The binder covers a largely hydrophobic surface on the ubiquitin-like protease family profile domain-containing protein from Acacia crassicarpa, made up of an exposed strand edge and its neighbouring helices. The starting design, a 64-residue minibinder, pairs one strand with that edge and lays two helices across the adjoining side chains.

Target sequence: MSQTTMEQRQEYISRRLCNVRRKVYLLPFFHSRHWQLVLMCMAEYKVIFLCSTHGEPVPTLVQTINDAMRTFQIDALKNRPSKAKEPKWLRLETRRQPQASNLCGQYIMKHMYDIVTKGNTKLYAKMFQCPAPFSDAELEHIRNLFCQYLYDLILSDQGQ

Starting binder: MKKPDVGAQKDENGDILVIITLDDDDDDDDPEEFAQEILGAFAKDAPSEDPELFEKFIKFLSKR

Folding the sequences together gives this model.
Amino acid sequence: MSQTTMEQRQEYISRRLCNVRRKVYLLPFFHSRHWQLVLMCMAEYKVIFLCSTHGEPVPTLVQTINDAMRTFQIDALKNRPSKAKEPKWLRLETRRQPQASNLCGQYIMKHMYDIVTKGNTKLYAKMFQCPAPFSDAELEHIRNLFCQYLYDLILSDQGQ
Amino acid sequence: MKKPDVGAQKDENGDILVIITLDDDDDDDDPEEFAQEILGAFAKDAPSEDPELFEKFIKFLSKR
């Protein structure tokens, strides 16, 4: 039986944090037919929320992430519960897609590309403080990367 | 062998949360290839949770 409660999602996230202990986690989130990206920066203890339509994060998502990060401080870092803090959610003027476009998936893919290829976690807030849309060339690059991946995947499956 | 560690969860409302764990913050052998693997891992796991959503991603990515 699959369990989908907020508590179980929180426990899943906190266990990944405790077991893997990386500096950065990428959490693509699909809600109301819209992709958004959450970036958990563990060393800086900050959360960056990237929404190309500048919507607010869903309160249950915020609670889930905050609770998972607080649990990490208690269970993995051995902080007393009274000392465990919620992370700071950064309020940034992030990239805004053109009105009436369906680009949110490409936006989060471009963000993930930038995180991986340009990654200095201390500079992420500065990198994402940019409200201008991605250029057509930037989005075309991401589309080409994804299409190449799909093509390669199809070729590898043919031998199966 | 897949390098990025990806997990996905779908709740009863149809919301999907994906968590991608980057292996190493000092891996700089080929960041372009690593980025393509992250994007591929995301695309592979997200469609298995919601095939209609994957189809929409493909439509978005294939042409304007």

All structures and binding effects here are computed, not measured. Each mutant is built on the baseline, the best design so far. Mutated residues always belong to the binder, and their contact partners to the target.

## Mutant 1

Lysine in place of Leu17, isoleucine in place of Leu39 and methionine in place of Leu61 are predicted to impair binding. No reliable complex emerges. Leu17 lies on the pairing strand against target Arg9, Ile13, Leu27 and Phe29, a greasy site beside a positive charge that probably suits lysine poorly.

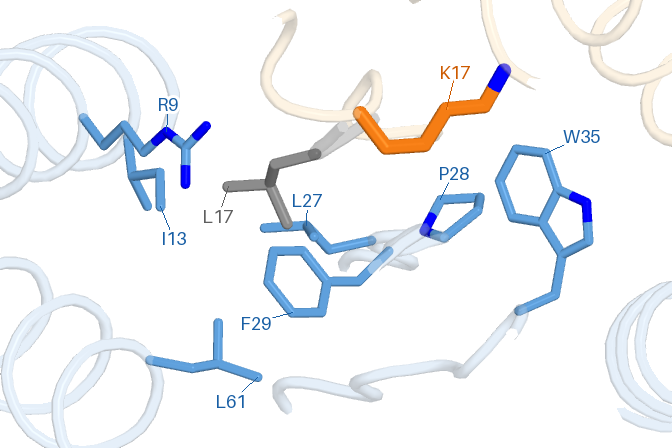
Lysine (orange) in place of Leu17 (gray), with target residues including Arg9, Ile13, Leu27 and Phe29 (blue). Throughout, dashed lines are the polar contacts of just the one model drawn; the text follows the consensus of the predictions, so the two can differ.

## Mutant 2

Valine in place of Ala8, asparagine in place of Asp15 and aspartate in place of Phe60 are predicted to improve binding, and become the baseline. Locally, little explains this: Val8 grazes target Tyr12, Asn15 loses a hydrogen bond to His31, and Asp60 gives up Leu103. Elsewhere, binder Leu22 gains a backbone hydrogen bond with target Val24, which may help by extending the strand pairing.

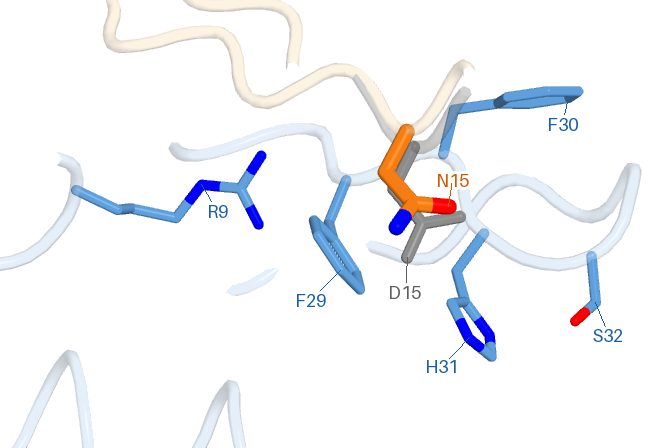
Asparagine in place of Asp15, beside target Phe29 and His31.

## Mutant 3

With isoleucine in place of Val18, leucine in place of Phe42 and glycine in place of Asp60, binding is predicted to be impaired. Phe42 reaches from the binder's second helix to target Pro28, Trp35, Ile108, Met109 and Met112; leucine keeps only Pro28 and Met112. That may contribute, as may a helix-loosening glycine, while Ile18 retains valine's partners.

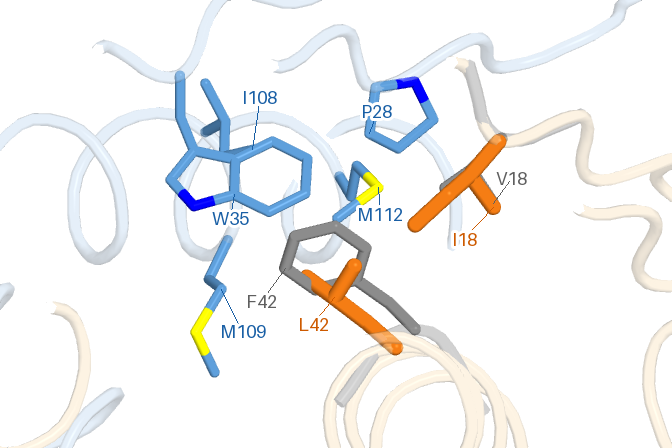
Leucine in place of Phe42 and isoleucine in place of Val18, near target Pro28, Trp35 and Met112.

## Mutant 4

Valine in place of Ile38, tyrosine in place of Phe57 and proline in place of Ser62 leave predicted binding about the same, so the baseline stands. On the third helix, Tyr57 keeps target Met109 and exchanges Gly105 for Gln106, Arg143 and Phe146. Binder Ile58 loses Phe146, suggesting that packing is merely redistributed.

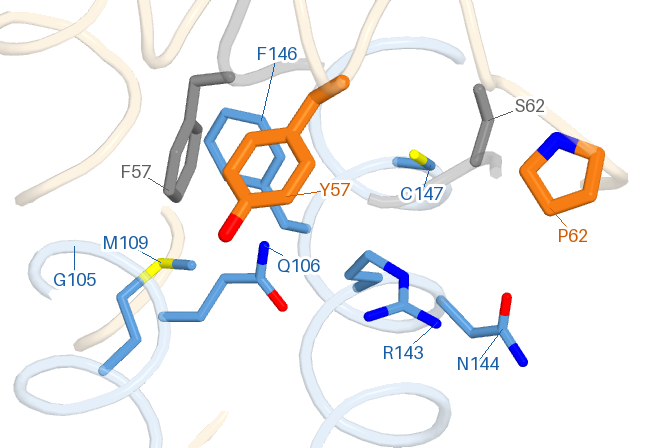
Tyrosine in place of Phe57 and proline in place of Ser62, old binder overlaid on the new pose, near target Met109, Arg143 and Phe146.

## Mutant 5

Glutamate in place of Asp5, glutamine in place of Gly7 and isoleucine in place of Phe42 have little predicted effect and are not kept. The salt bridge from position 5 to target Arg16 goes, and Ile42 retains only Met112, while Gln7 settles against Tyr12. Shrinking Phe42 thus seems tolerable, perhaps because new contacts compensate.

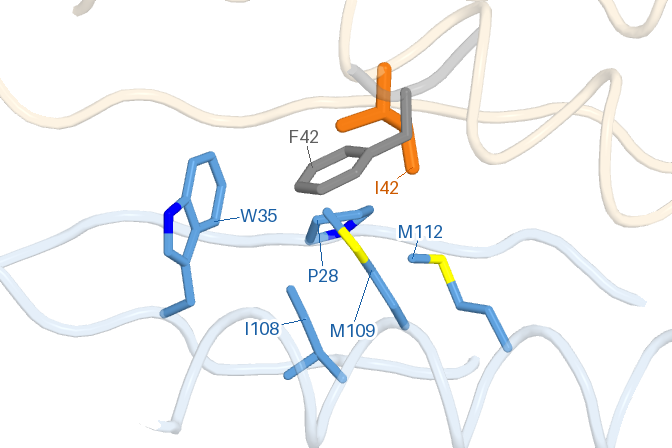
Isoleucine in place of Phe42, with target Trp35, Met109 and Met112.

## Mutant 6

Isoleucine in place of Thr21, threonine in place of Leu61 and asparagine in place of Arg64 are predicted to be roughly neutral, leaving the baseline as it is. Ile21 meets the same target residues as threonine: Val20, Arg22 and Tyr25. Thr61 keeps Arg143 but loses Gln106 and Phe146, and Asn64 disengages, at no evident net cost.

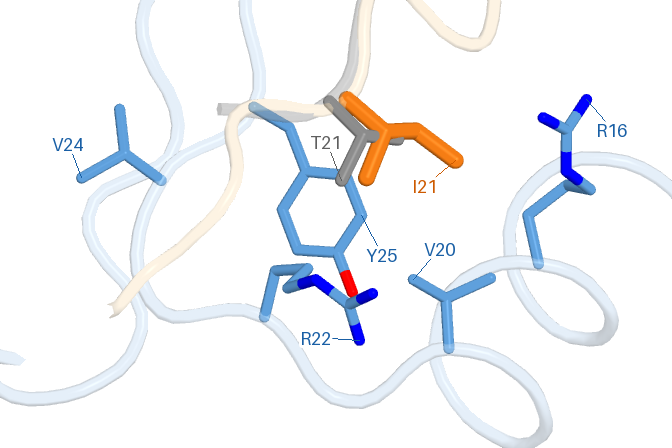
Isoleucine in place of Thr21, beside target Val20, Arg22 and Tyr25.

## Mutant 7

Phenylalanine in place of Val8 and histidine in place of Leu22 are predicted to impair binding severely, with no dependable placement of the binder. Just beyond the pairing strand, Leu22 rests on target Val24 and Leu26, where polar histidine may fit badly. A bulky ring near target Tyr12 could also interfere.

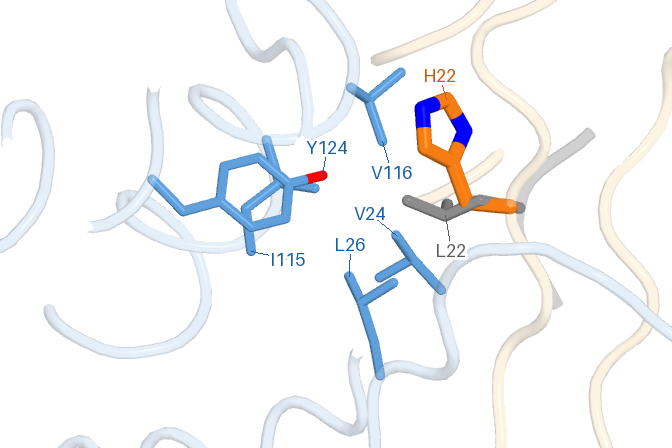
Histidine in place of Leu22, near target Val24 and Leu26.

## Mutant 8

Asparagine in place of Asp11 and aspartate in place of Glu32 are predicted to impair binding greatly. The bound arrangement becomes uncertain, so only the old contacts offer clues. Neutral asparagine cannot keep the salt bridge to target Arg9, and the shorter aspartate may fall short of Glu32's hydrogen-bond partners, Tyr113 and His141.

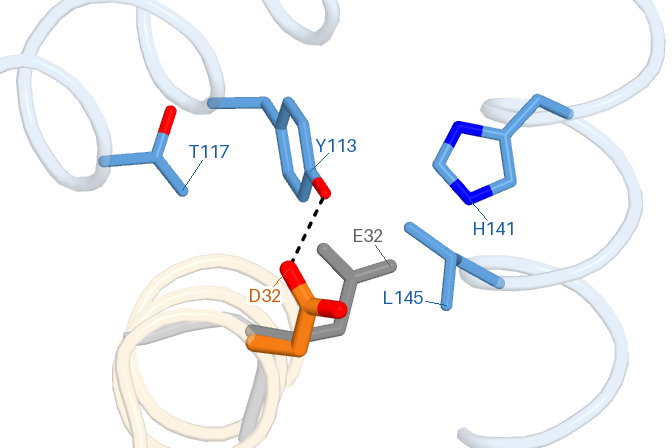
Aspartate in place of Glu32, with target Tyr113 and His141.

## Mutant 9

Alanine in place of Gly40 and leucine in place of Ala46 are predicted to improve binding greatly, and both are carried forward. On the second helix, Ala40 now rests against target Tyr149, which glycine only skimmed, and Leu46 offers Trp35 a larger nonpolar surface. Better coverage of these aromatics and a steadier helix are plausible reasons, though neither mutation is tested alone.

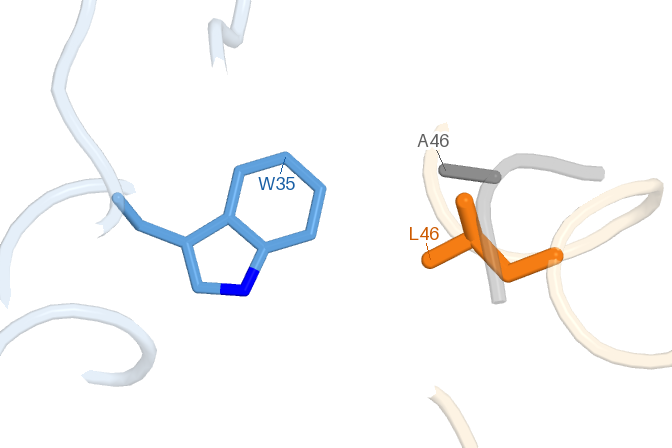
Leucine in place of Ala46, beside target Trp35.

## Mutant 10

Isoleucine in place of Val18, threonine in place of Ile19 and arginine in place of Pro47 are predicted to impair binding. Thr19 keeps target Tyr12 and Arg16 but loses Ile13 and Leu27. That loss of hydrophobic strand packing may outweigh Arg47's new salt bridge to Asp157 and Ile18's added contact with Trp35.

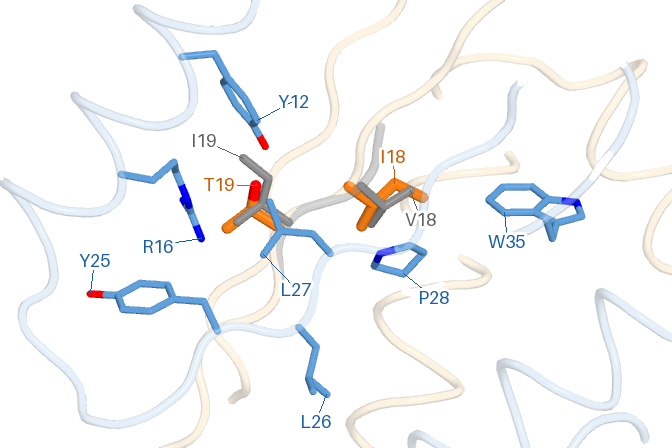
Threonine in place of Ile19 and isoleucine in place of Val18, near target Tyr12, Leu27 and Pro28.

## Mutant 11

This mutant has arginine in place of Asp5, leucine in place of both Val18 and Phe34, and isoleucine in place of Leu53, a set predicted to impair binding sharply. Arg5 replaces the salt bridge to target Arg16 with a like charge. Ile53 loses Trp35 as Leu18 gains it, so altered packing around that ring may also matter.

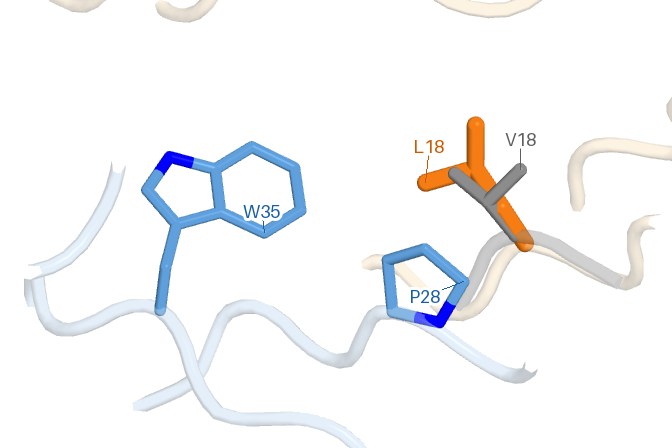
Leucine in place of Val18, with target Pro28 and Trp35.

## Mutant 12

Arginine in place of Gln36 and threonine in place of Leu61 are predicted to impair binding substantially. Arg36 trades a hydrogen bond to target Gln148 for contact with Leu145, and Thr61 keeps only Phe146. Since mutant 6 tolerates Thr61, suspicion falls on the arginine, although the backgrounds differ.

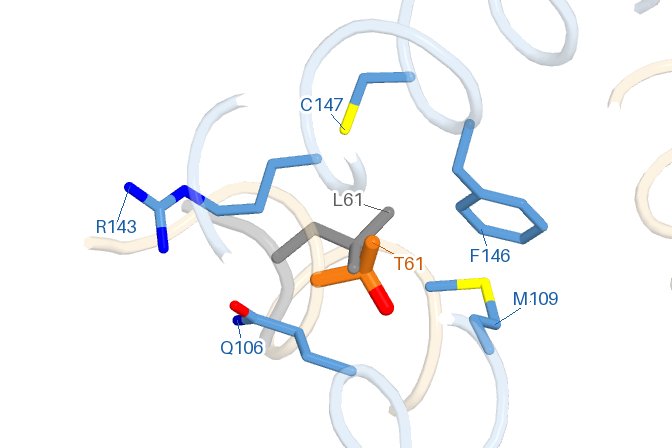
Threonine in place of Leu61, near target Gln106, Arg143 and Phe146.

## Mutant 13

With tryptophan in place of Asp5, glutamate in place of Asp11 and tyrosine in place of Val18, predicted binding is heavily impaired. Glu11 preserves the salt bridge to target Arg9, but Trp5 can only lean against Arg16 and Val20. Tyr18 maintains the strand pairing, yet its ring may crowd Pro28 and Trp35.

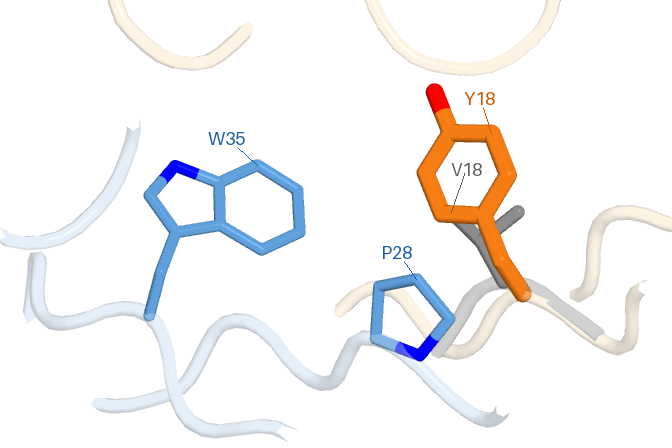
Tyrosine in place of Val18, beside target Pro28 and Trp35.

## Mutant 14

Tyrosine in place of Phe54 and glutamate in place of Arg64 are predicted to impair binding strongly. The local contacts do not explain it: Tyr54 sits more fully on target Leu150, and Glu64 removes a like charge near Arg143. Farther away, binder Ile38 loses target Met112 and binder Phe42 loses Ile108, hinting at a shifted second helix.

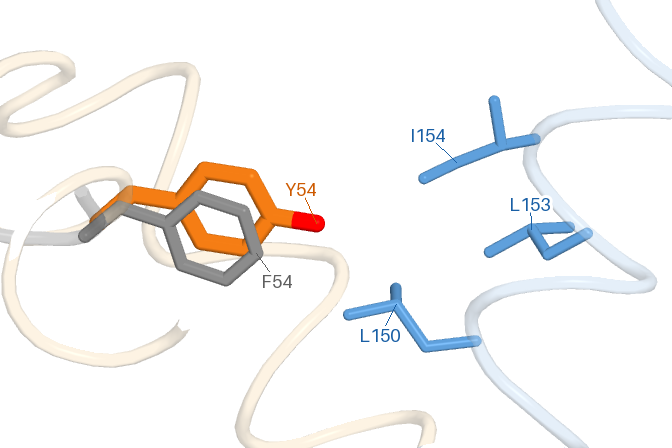
Tyrosine in place of Phe54, with target Leu150, Leu153 and Ile154.

## Mutant 15

Glutamate in place of Asp24, valine in place of Phe34, leucine in place of Ile58 and asparagine in place of Asp60 are together predicted to impair binding severely. These positions largely keep their partners, leaving the cause unclear. Binder Leu22 does lose its backbone pairing with target Val24, and position 60 its hydrogen bond to Gln106.

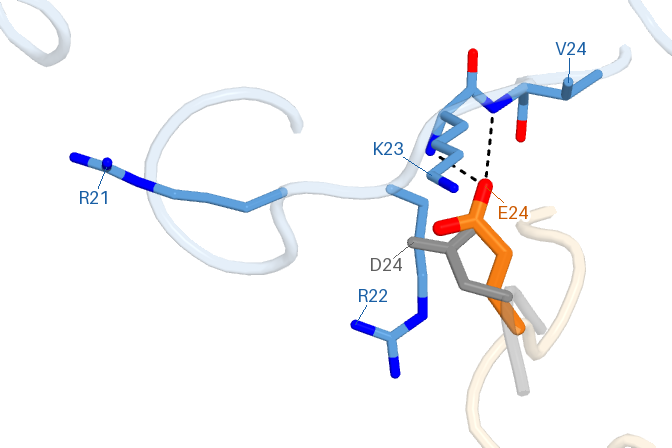
Glutamate in place of Asp24, near target Arg22 and Lys23.

## Mutant 16

Valine in place of Gln9, tyrosine in place of Gln36, serine in place of Lys56 and isoleucine in place of Phe57 are predicted to impair binding greatly. Tyr36 gains a hydrogen bond to target Asp152, and Ser56 removes a like charge near Arg33. However, Ile57 loses the ring's contacts with Trp35, Gly105 and Met109, and Val9 loses a backbone hydrogen bond to Arg9, which may cost more.

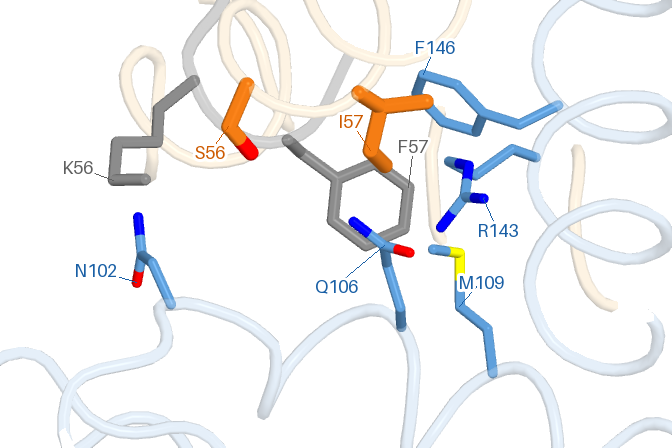
Isoleucine in place of Phe57 and serine in place of Lys56, old binder overlaid on the new pose, near target Gln106, Met109 and Phe146.

## Mutant 17

Aspartate in place of Leu17, glutamate in place of both Asp23 and Leu39, and isoleucine in place of Leu61 are predicted to impair binding drastically. No credible complex forms. The likely trouble is charge in two nonpolar sites: Leu17's against target Ile13, Leu27 and Phe29, and Leu39's against Met109, Ile142 and Leu145.

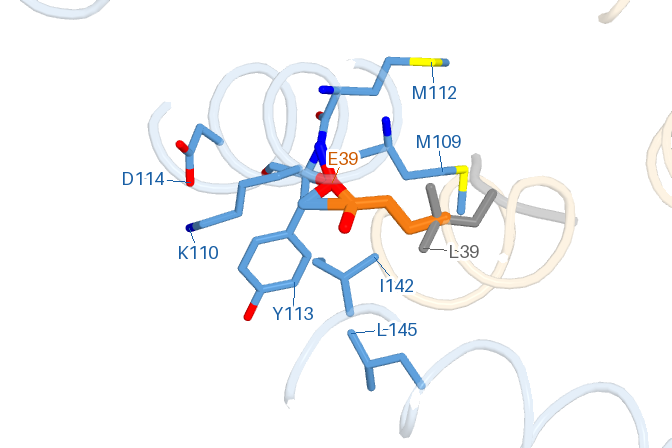
Glutamate in place of Leu39, among target Met109, Ile142 and Leu145.

## Mutant 18

Threonine in place of Val18, methionine in place of Leu22 and proline in place of Leu39 bring a large predicted impairment of binding. The binder cannot be placed with confidence. Proline probably distorts the second helix where leucine meets target Met109 and Ile142, though the changes facing Pro28 and Val24 may contribute.

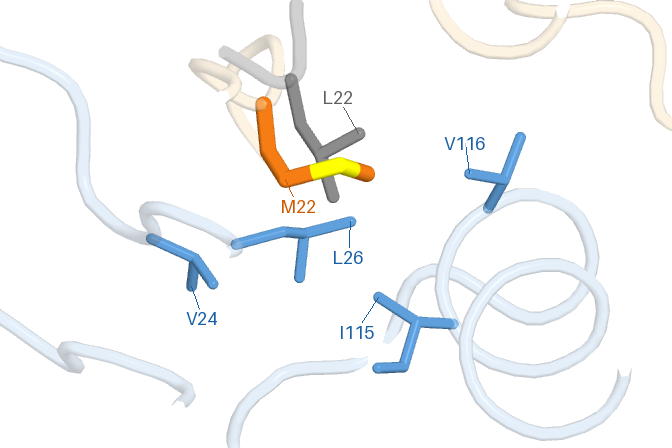
Methionine in place of Leu22, with target Val24, Leu26 and Val116.

## Mutant 19

Isoleucine in place of both Thr21 and Asp27, tyrosine in place of Phe34 and glycine in place of Ala35 are predicted to improve binding, and all are kept. Ile21 adds target Arg16 to its partners, Ile27 brushes Val116, and Tyr34 stays on Val116. Binder Asp24 also gains a salt bridge to target Lys23. No single mutation can take the credit, and Ile21 also appears in the neutral mutant 6.

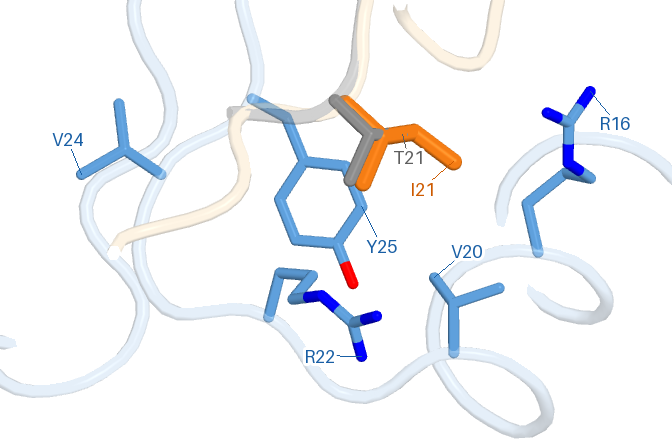
Isoleucine in place of Thr21, near target Arg16, Val20, Arg22 and Tyr25.

## What the target wants

Mutant 19, which inherits the mutations of mutants 2 and 9, is the best design and is predicted to bind far better than the start.

Final binder: MKKPDVGVQKDENGNILVIIILDDDDIDDDPEEYGQEILAAFAKDLPSEDPELFEKFIKDLSKR

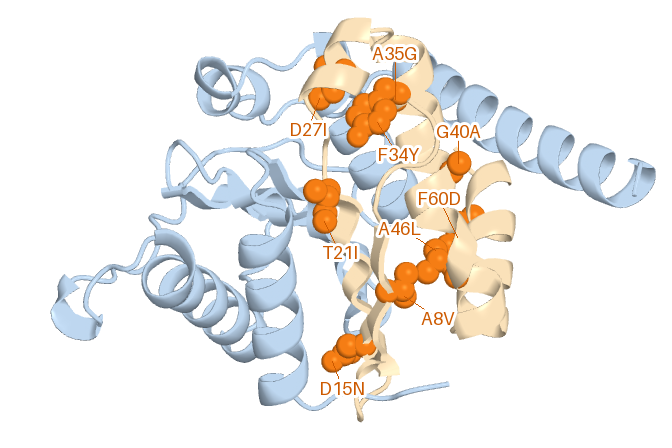
The final complex, with the target pale blue, the binder pale orange and side chains that differ from the start as orange spheres.

The predictions favor a binder strand whose backbone at positions 16, 18, 20 and 22 pairs with target Phe30, Pro28, Leu26 and Val24. Aliphatic side chains at binder positions 17, 19 and 22 cover the nonpolar surface alongside. Valine is the safest choice at 18, since every replacement appears in a poorer mutant, though never alone.

On the binder's helices, the predictions favor leucine at 39, phenylalanine at 57 and, less strictly, phenylalanine at 42, all gathered around target Met109. Alanine at 40 and leucine at 46, against target Tyr149 and Trp35, together give the largest predicted gain. At the rim, acidic binder residues at 5, 11, 23 and 24 complement target Arg16, Arg9, Arg22 and Lys23.

The changes to avoid in the binder appear to be charge at 17 or 39, proline at 39, polar side chains at 19 or 22, and reversed or missing charge at 5 and 11. Each of these lessons is inferred from mutations made in combination.